The target is the 12.7 kDa non-structural protein of bovine coronavirus: MDIWKPETKYLRYTNGFNVSDLEDACFKFNYKFPKVGYCRVPSHAWCRNQGSFCATLTLYGKSKHYDKYFGVITGFTAFANTVEEAVNKLVFLAVDFITWRRQELNVYG

The starting design is a 66-residue minibinder: SLRSEIYKYIKELFKLALKASKKKRDEILVYIAILQGLVAMFKNNPKALKEIIKLAKEIVKKVKNQ

Structure prediction before any mutation:
Amino acid sequence: MDIWKPETKYLRYTNGFNVSDLEDACFKFNYKFPKVGYCRVPSHAWCRNQGSFCATLTLYGKSKHYDKYFGVITGFTAFANTVEEAVNKLVFLAVDFITWRRQELNVYG
Amino acid sequence: SLRSEIYKYIKELFKLALKASKKKRDEILVYIAILQGLVAMFKNNPKALKEIIKLAKEIVKKVKNQ
Repeated sequence: MDIWKPETKYLRYTNGFNVSDLEDACFKFNYKFPKVGYCRVPSHAWCRNQGSFCATLTLYGKSKHYDKYFGVITGFTAFANTVEEAVNKLVFLAVDFITWRRQELNVYG
Repeated sequence: SLRSEIYKYIKELFKLALKASKKKRDEILVYIAILQGLVAMFKNNPKALKEIIKLAKEIVKKVKNQ
């Protein structure tokens, strides 16, 4: 069984999908602009019914207090049948986290 | 708990990322985000959490073999 093979891209590559809201939120609340990763979900994976693509967004802090683990605050994951759709879900989750909820546990588990 | 076991693998992956090249580090960080998001998505589903543990073990094995 093939393990998931991730790739990384900057969100500017997908900036036609509400990326400006995320840019504004990151600027306002002093976060680094996040990186997006994605991979194709293997056809036999237990979670394949969630979608054929899995996208991730890693949020980084600018504060010196986040000097461990590359400044990673949290990661977000979304599934969809296209990378673009999955990324749109991630943008919504990240903007929500940054601006409205400020809660780690719904994302971290 | 099942979730605490997954967090243990996530911590191990962060440690591996500290030793890795930039390309490998970026790959490991994507795997970490996958696990973090899956745990959040399926936190109340023990069957799914067991599958996430299997996935985390496979990821750690792959990363160590790189």

The site spans several target strands and their neighbouring loops. Binder helix 2 lies across target G37, T56 and T77, helix 1 meets the loop carrying Y69 and F70, and helix 3 reaches target I3 and W46. All structures and binding outcomes here are computed, and none has been tested experimentally. Each mutant is compared with its parent, the best design up to that point.

Following E51F in helix 3, predicted binding is reduced. Both side chains rest against target W46, so the ring finds no new partner, while binder Q36 loses its hydrogen bond to the backbone of target G75. That loss may contribute, and E51 is retained.

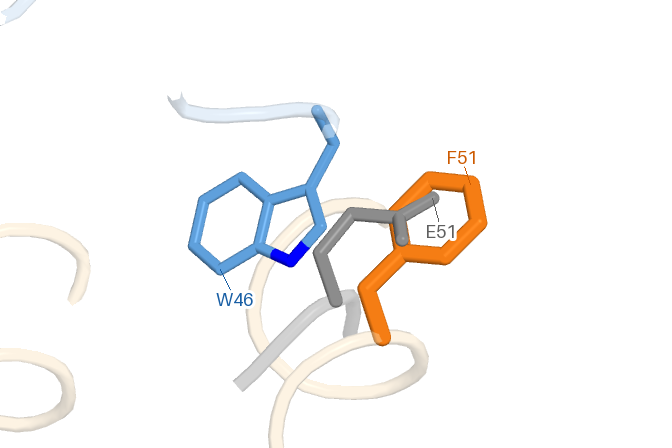
E51F is shown beside target W46, with the old side chain gray, the new one orange and the target blue. The close-ups each come from a single predicted structure, whose polar contacts are dashed; the text goes by what most predictions agree on, which may be fewer bonds.

If Y31L is introduced into helix 2, binding is expected to stay about the same. Leucine keeps the contact with target P6 but cannot form tyrosine's hydrogen bond to the backbone of target W4. The bond appears dispensable here, and the parent stands.

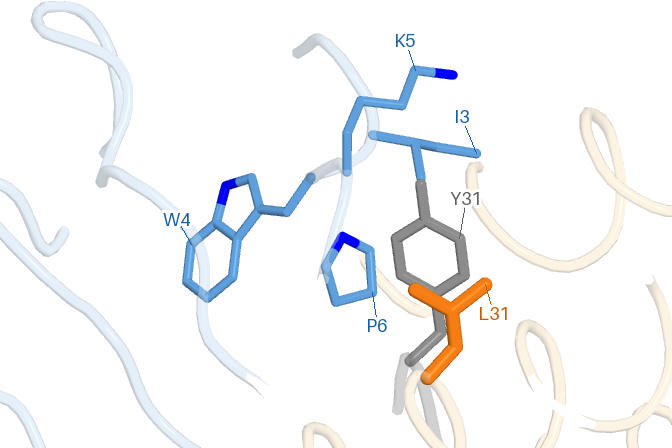
Y31L is shown with target I3, W4, K5 and P6.

The V30F mutant, also altered in helix 2, is predicted to engage the target more strongly than the parent. Valine touches target P6 and G37, whereas phenylalanine also reaches Y38, C39 and T56. The ring probably covers the surface left open around the target glycine more fully. V30F is carried forward.

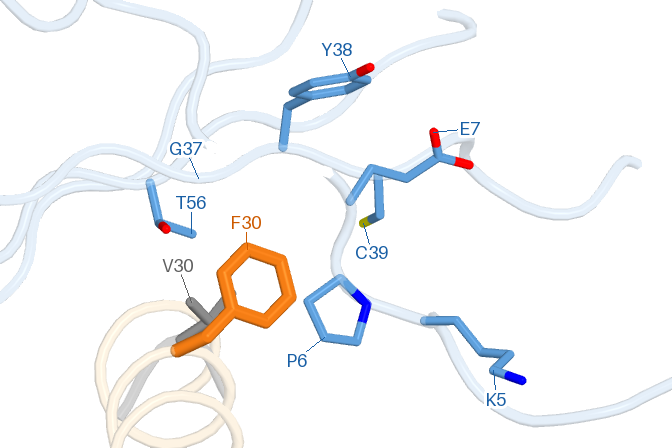
V30F is shown with target P6, G37, Y38, C39 and T56.

Following E58A in helix 3, modelled binding is probably reduced. Glutamate only grazes target I3, while alanine meets target M1, as does binder K54 in this mutant. These small changes offer no clear explanation, and the mutation is dropped.

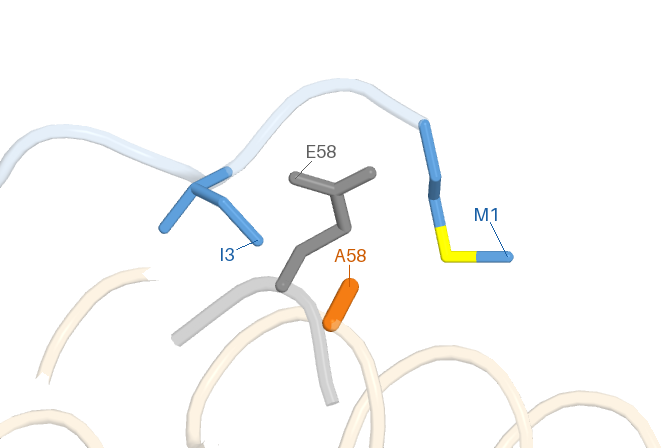
E58A is shown near target M1 and I3.

If D26Q is introduced into helix 2, binding is predicted to weaken. A salt bridge with target K35 gives way to hydrogen bonding and packing with target Y10, and binder F30 loses contact with target T56. A negative charge may suit the nearby lysine better, although the altered packing could also be responsible. D26 stays.

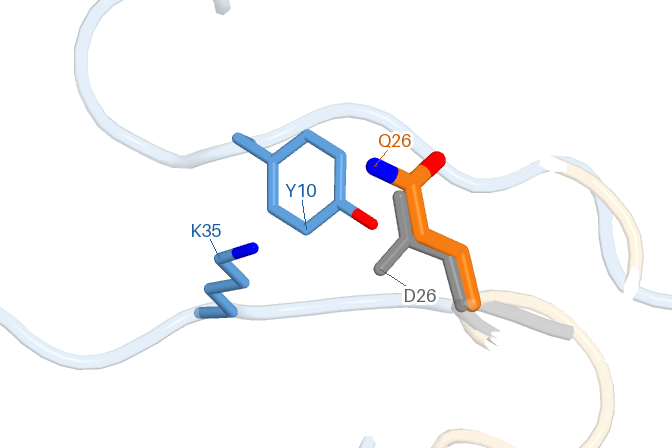
D26Q is shown with target Y10 and K35.

The F30I/L38W/I59A mutant, spanning helices 2 and 3, is predicted to engage the target far less strongly than the parent. Binder I30 no longer reaches target Y38, C39 or T56. The bulky binder W38 adds target I3, P42 and W46 to its contacts, and binder A59 touches target W4 in place of I3. The whole binder shifts, and its A33 loses a backbone hydrogen bond to target T77. No single mutation can be blamed, and none is kept.

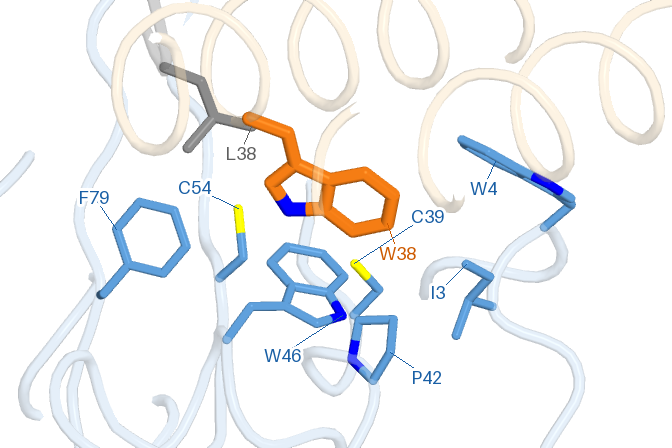
L38W is shown among target I3, W4, P42, W46 and F79.

Following F30Y, predicted binding is essentially unaltered. Tyrosine preserves the ring's contacts except that with target C39, suggesting that the hydroxyl is tolerated. The salt bridge from binder D26 to target K35 also disappears, so its loss alone may not explain D26Q. The parent keeps F30.

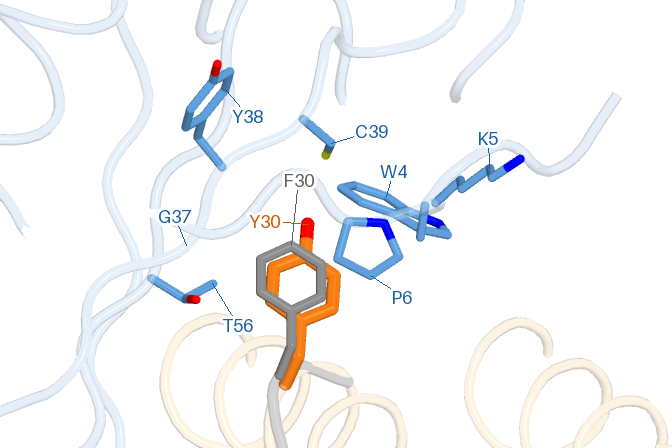
F30Y is shown with target P6, G37, Y38, C39 and T56.

If A40R/M41Q/K62Y is introduced, binding is expected to improve. In helix 2, A40 has no lasting contact, whereas arginine hydrogen-bonds to target T74 and the G75 backbone and lies against F76. Binder Q41 trades methionine's contact with target F79 for a hydrogen bond to target Q50. In helix 3, Y62 keeps the contact with target I3 and adds M1. The new polar bonds plausibly help, but this comparison cannot divide the credit. All three mutations enter the parent.

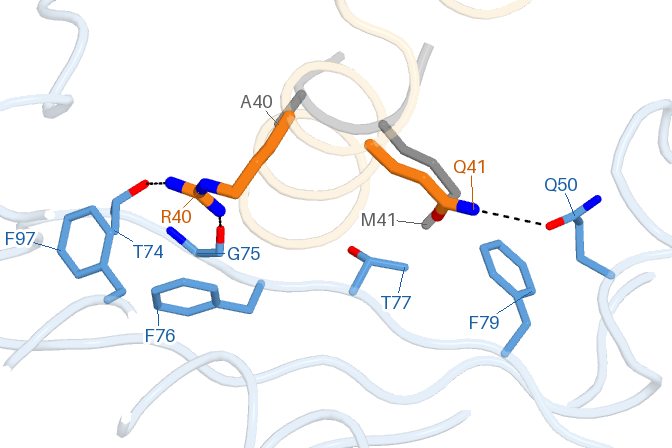
M41Q and A40R are shown with target Q50, T74, G75, F76 and F79.

The I10W mutant, altered in helix 1, is predicted to engage the target less strongly than this parent. Isoleucine has no persistent target partner, while tryptophan reaches target V107. However, binder L18 loses target Y69, and binder K22 approaches the similarly charged target R12 and K35. Accommodating the large ring may cost more than it returns, and I10 remains.

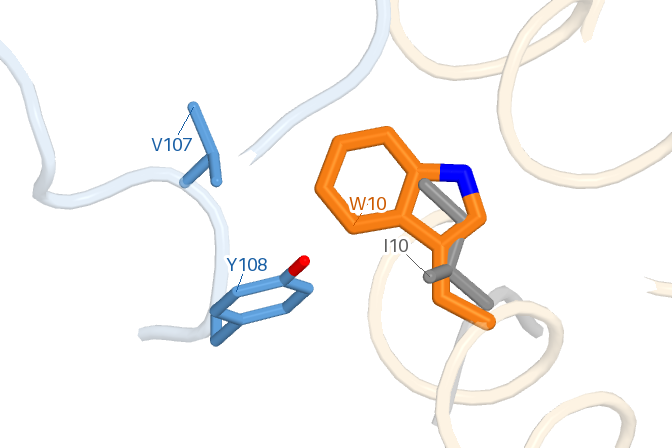
I10W is shown beside target V107 and Y108.

Following F30M, computed binding is about the same. Methionine keeps target P6 and G37 but exchanges Y38, C39 and T56 for E7 and T8. A long, flexible nonpolar chain can apparently stand in for the ring. The parent is unchanged.

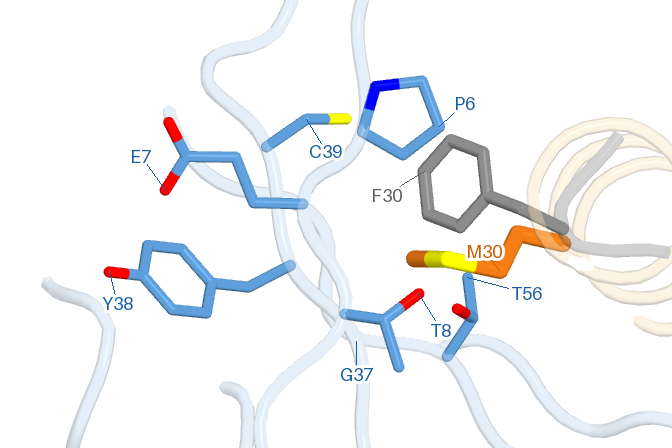
F30M is shown with target P6, E7, T8, G37, Y38, C39 and T56.

If L29A is introduced into helix 2, binding is predicted to improve. Alanine still touches target F70, as leucine does. In helix 1, L18 loses target Y69, but F14 gains target F70 and V107, and K11 gains target Y108. The smaller side chain may let that helix settle against these loops. L29A is carried forward.

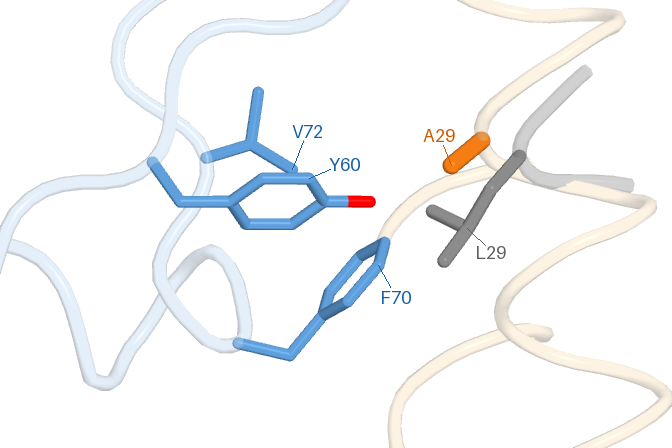
L29A is shown with target Y60, F70 and V72.

The F30K/R40Q/E51K mutant is predicted to engage the target far less strongly than the parent. Binder K30 hydrogen-bonds to target T8 but gives up Y38, C39 and T56, bringing a charge to a largely nonpolar patch. Binder Q40 keeps none of arginine's contacts, while K51 still meets target W46. Positions 30 and 40 are the likelier causes, although the effects are not separated. The set is discarded.

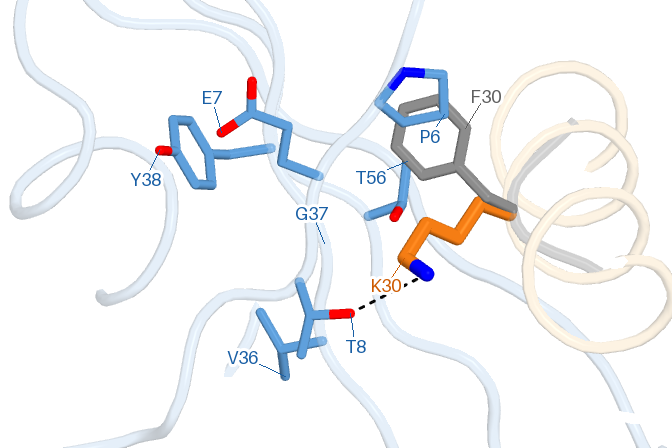
F30K is shown with target P6, E7, T8, G37, Y38 and T56.

Following R25N in helix 2, predicted binding is largely unaltered. Asparagine sits against target F70, which arginine only brushes in the parent, and small gains and losses elsewhere appear to cancel. R25 is retained.

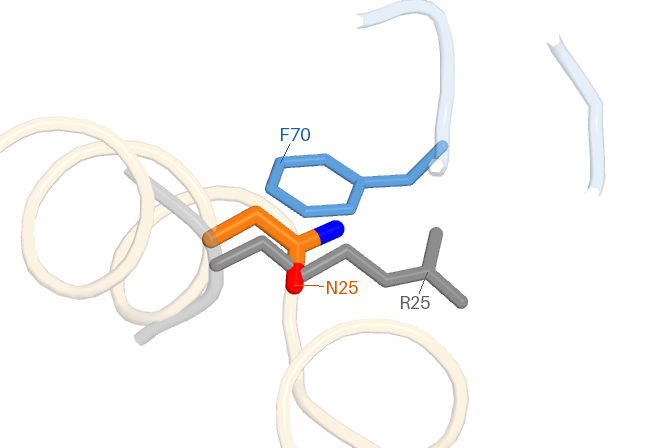
R25N is shown beside target F70.

If I10V/F30I/R40D is introduced, binding is expected to weaken greatly. Binder V10 loses the contact that I10 now makes with target Y108, and binder I30 falls short of target Y38 and C39. Aspartate at binder position 40 lacks arginine's reach and hydrogen-bond donors, and makes no stable contact. Each loss may contribute, and the parent stands.

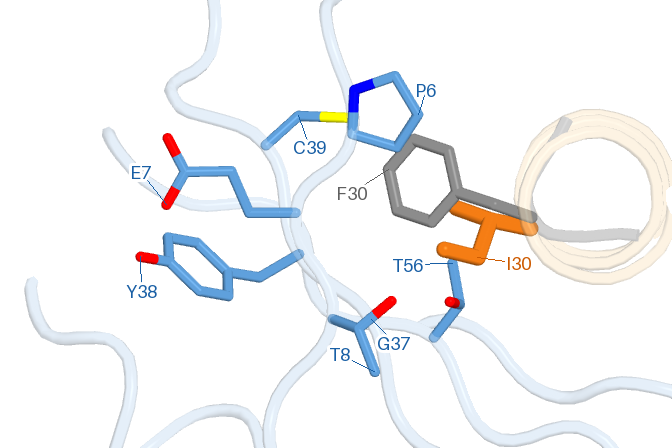
F30I is shown with target P6, G37, Y38, C39 and T56.

The R40L mutant is predicted to engage the target far less strongly than the parent. Leucine loses the hydrogen bonds to target T74 and G75 and the packing against F76 and G109, and helix 1 sheds contacts with target V107 and Y108. This lone mutation isolates the importance of position 40, suggesting that loss of arginine also harms the mutants containing R40Q and R40D. R40 is kept.

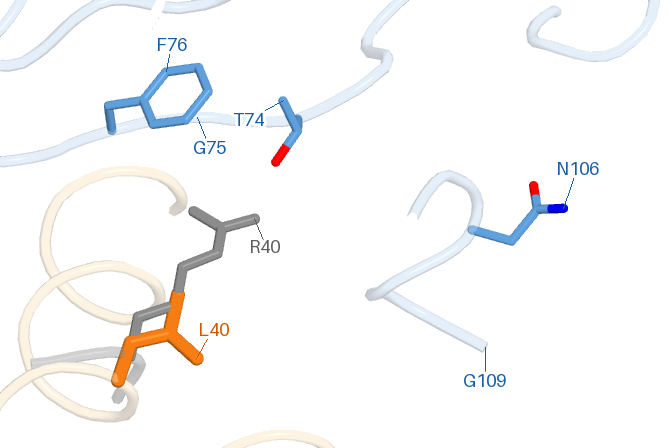
R40L is shown with target T74, G75, F76 and G109.

The best design overall carries L29A/V30F/A40R/M41Q/K62Y, has a confidently modelled interface, and is predicted to bind far better than the start: SLRSEIYKYIKELFKLALKASKKKRDEIAFYIAILQGLVRQFKNNPKALKEIIKLAKEIVKYVKNQ

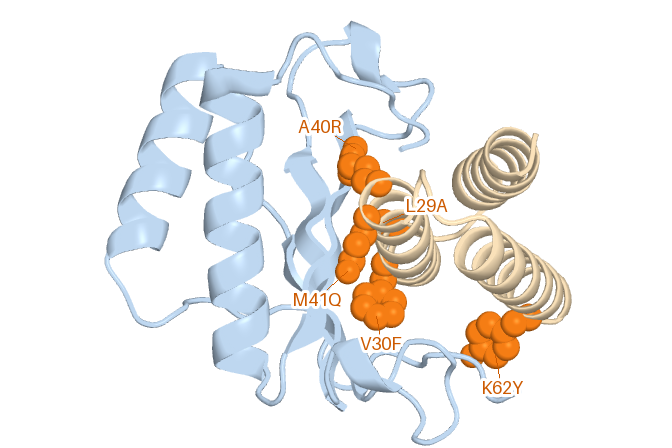
The final complex is shown with the target pale blue, the binder pale orange and the side chains that differ from the start as orange spheres.

The predictions favor an interface centred on binder helix 2. Position 30 is best served by a large, mostly nonpolar side chain over target P6 and G37: phenylalanine outperforms valine, and tyrosine and methionine do about as well as phenylalanine. Position 40 favors arginine, which can reach and hydrogen-bond to target T74 and G75. At position 29, alanine is preferred to leucine, perhaps because it helps binder F14 and its neighbours meet target F70, V107 and Y108. Binder Q41 and Y62 fit this arrangement, although their individual value is unknown, while positions 25 and 31 tolerate the substitutions tried.

The predictions also favor keeping the binder's acidic D26, E51 and probably E58. They argue against tryptophan at position 10, replacement of R40 and, on the weaker evidence of combined mutations, isoleucine or lysine at position 30 and tryptophan at position 38. Added bulk appears useful where it extends the interface without disturbing the contacts already there.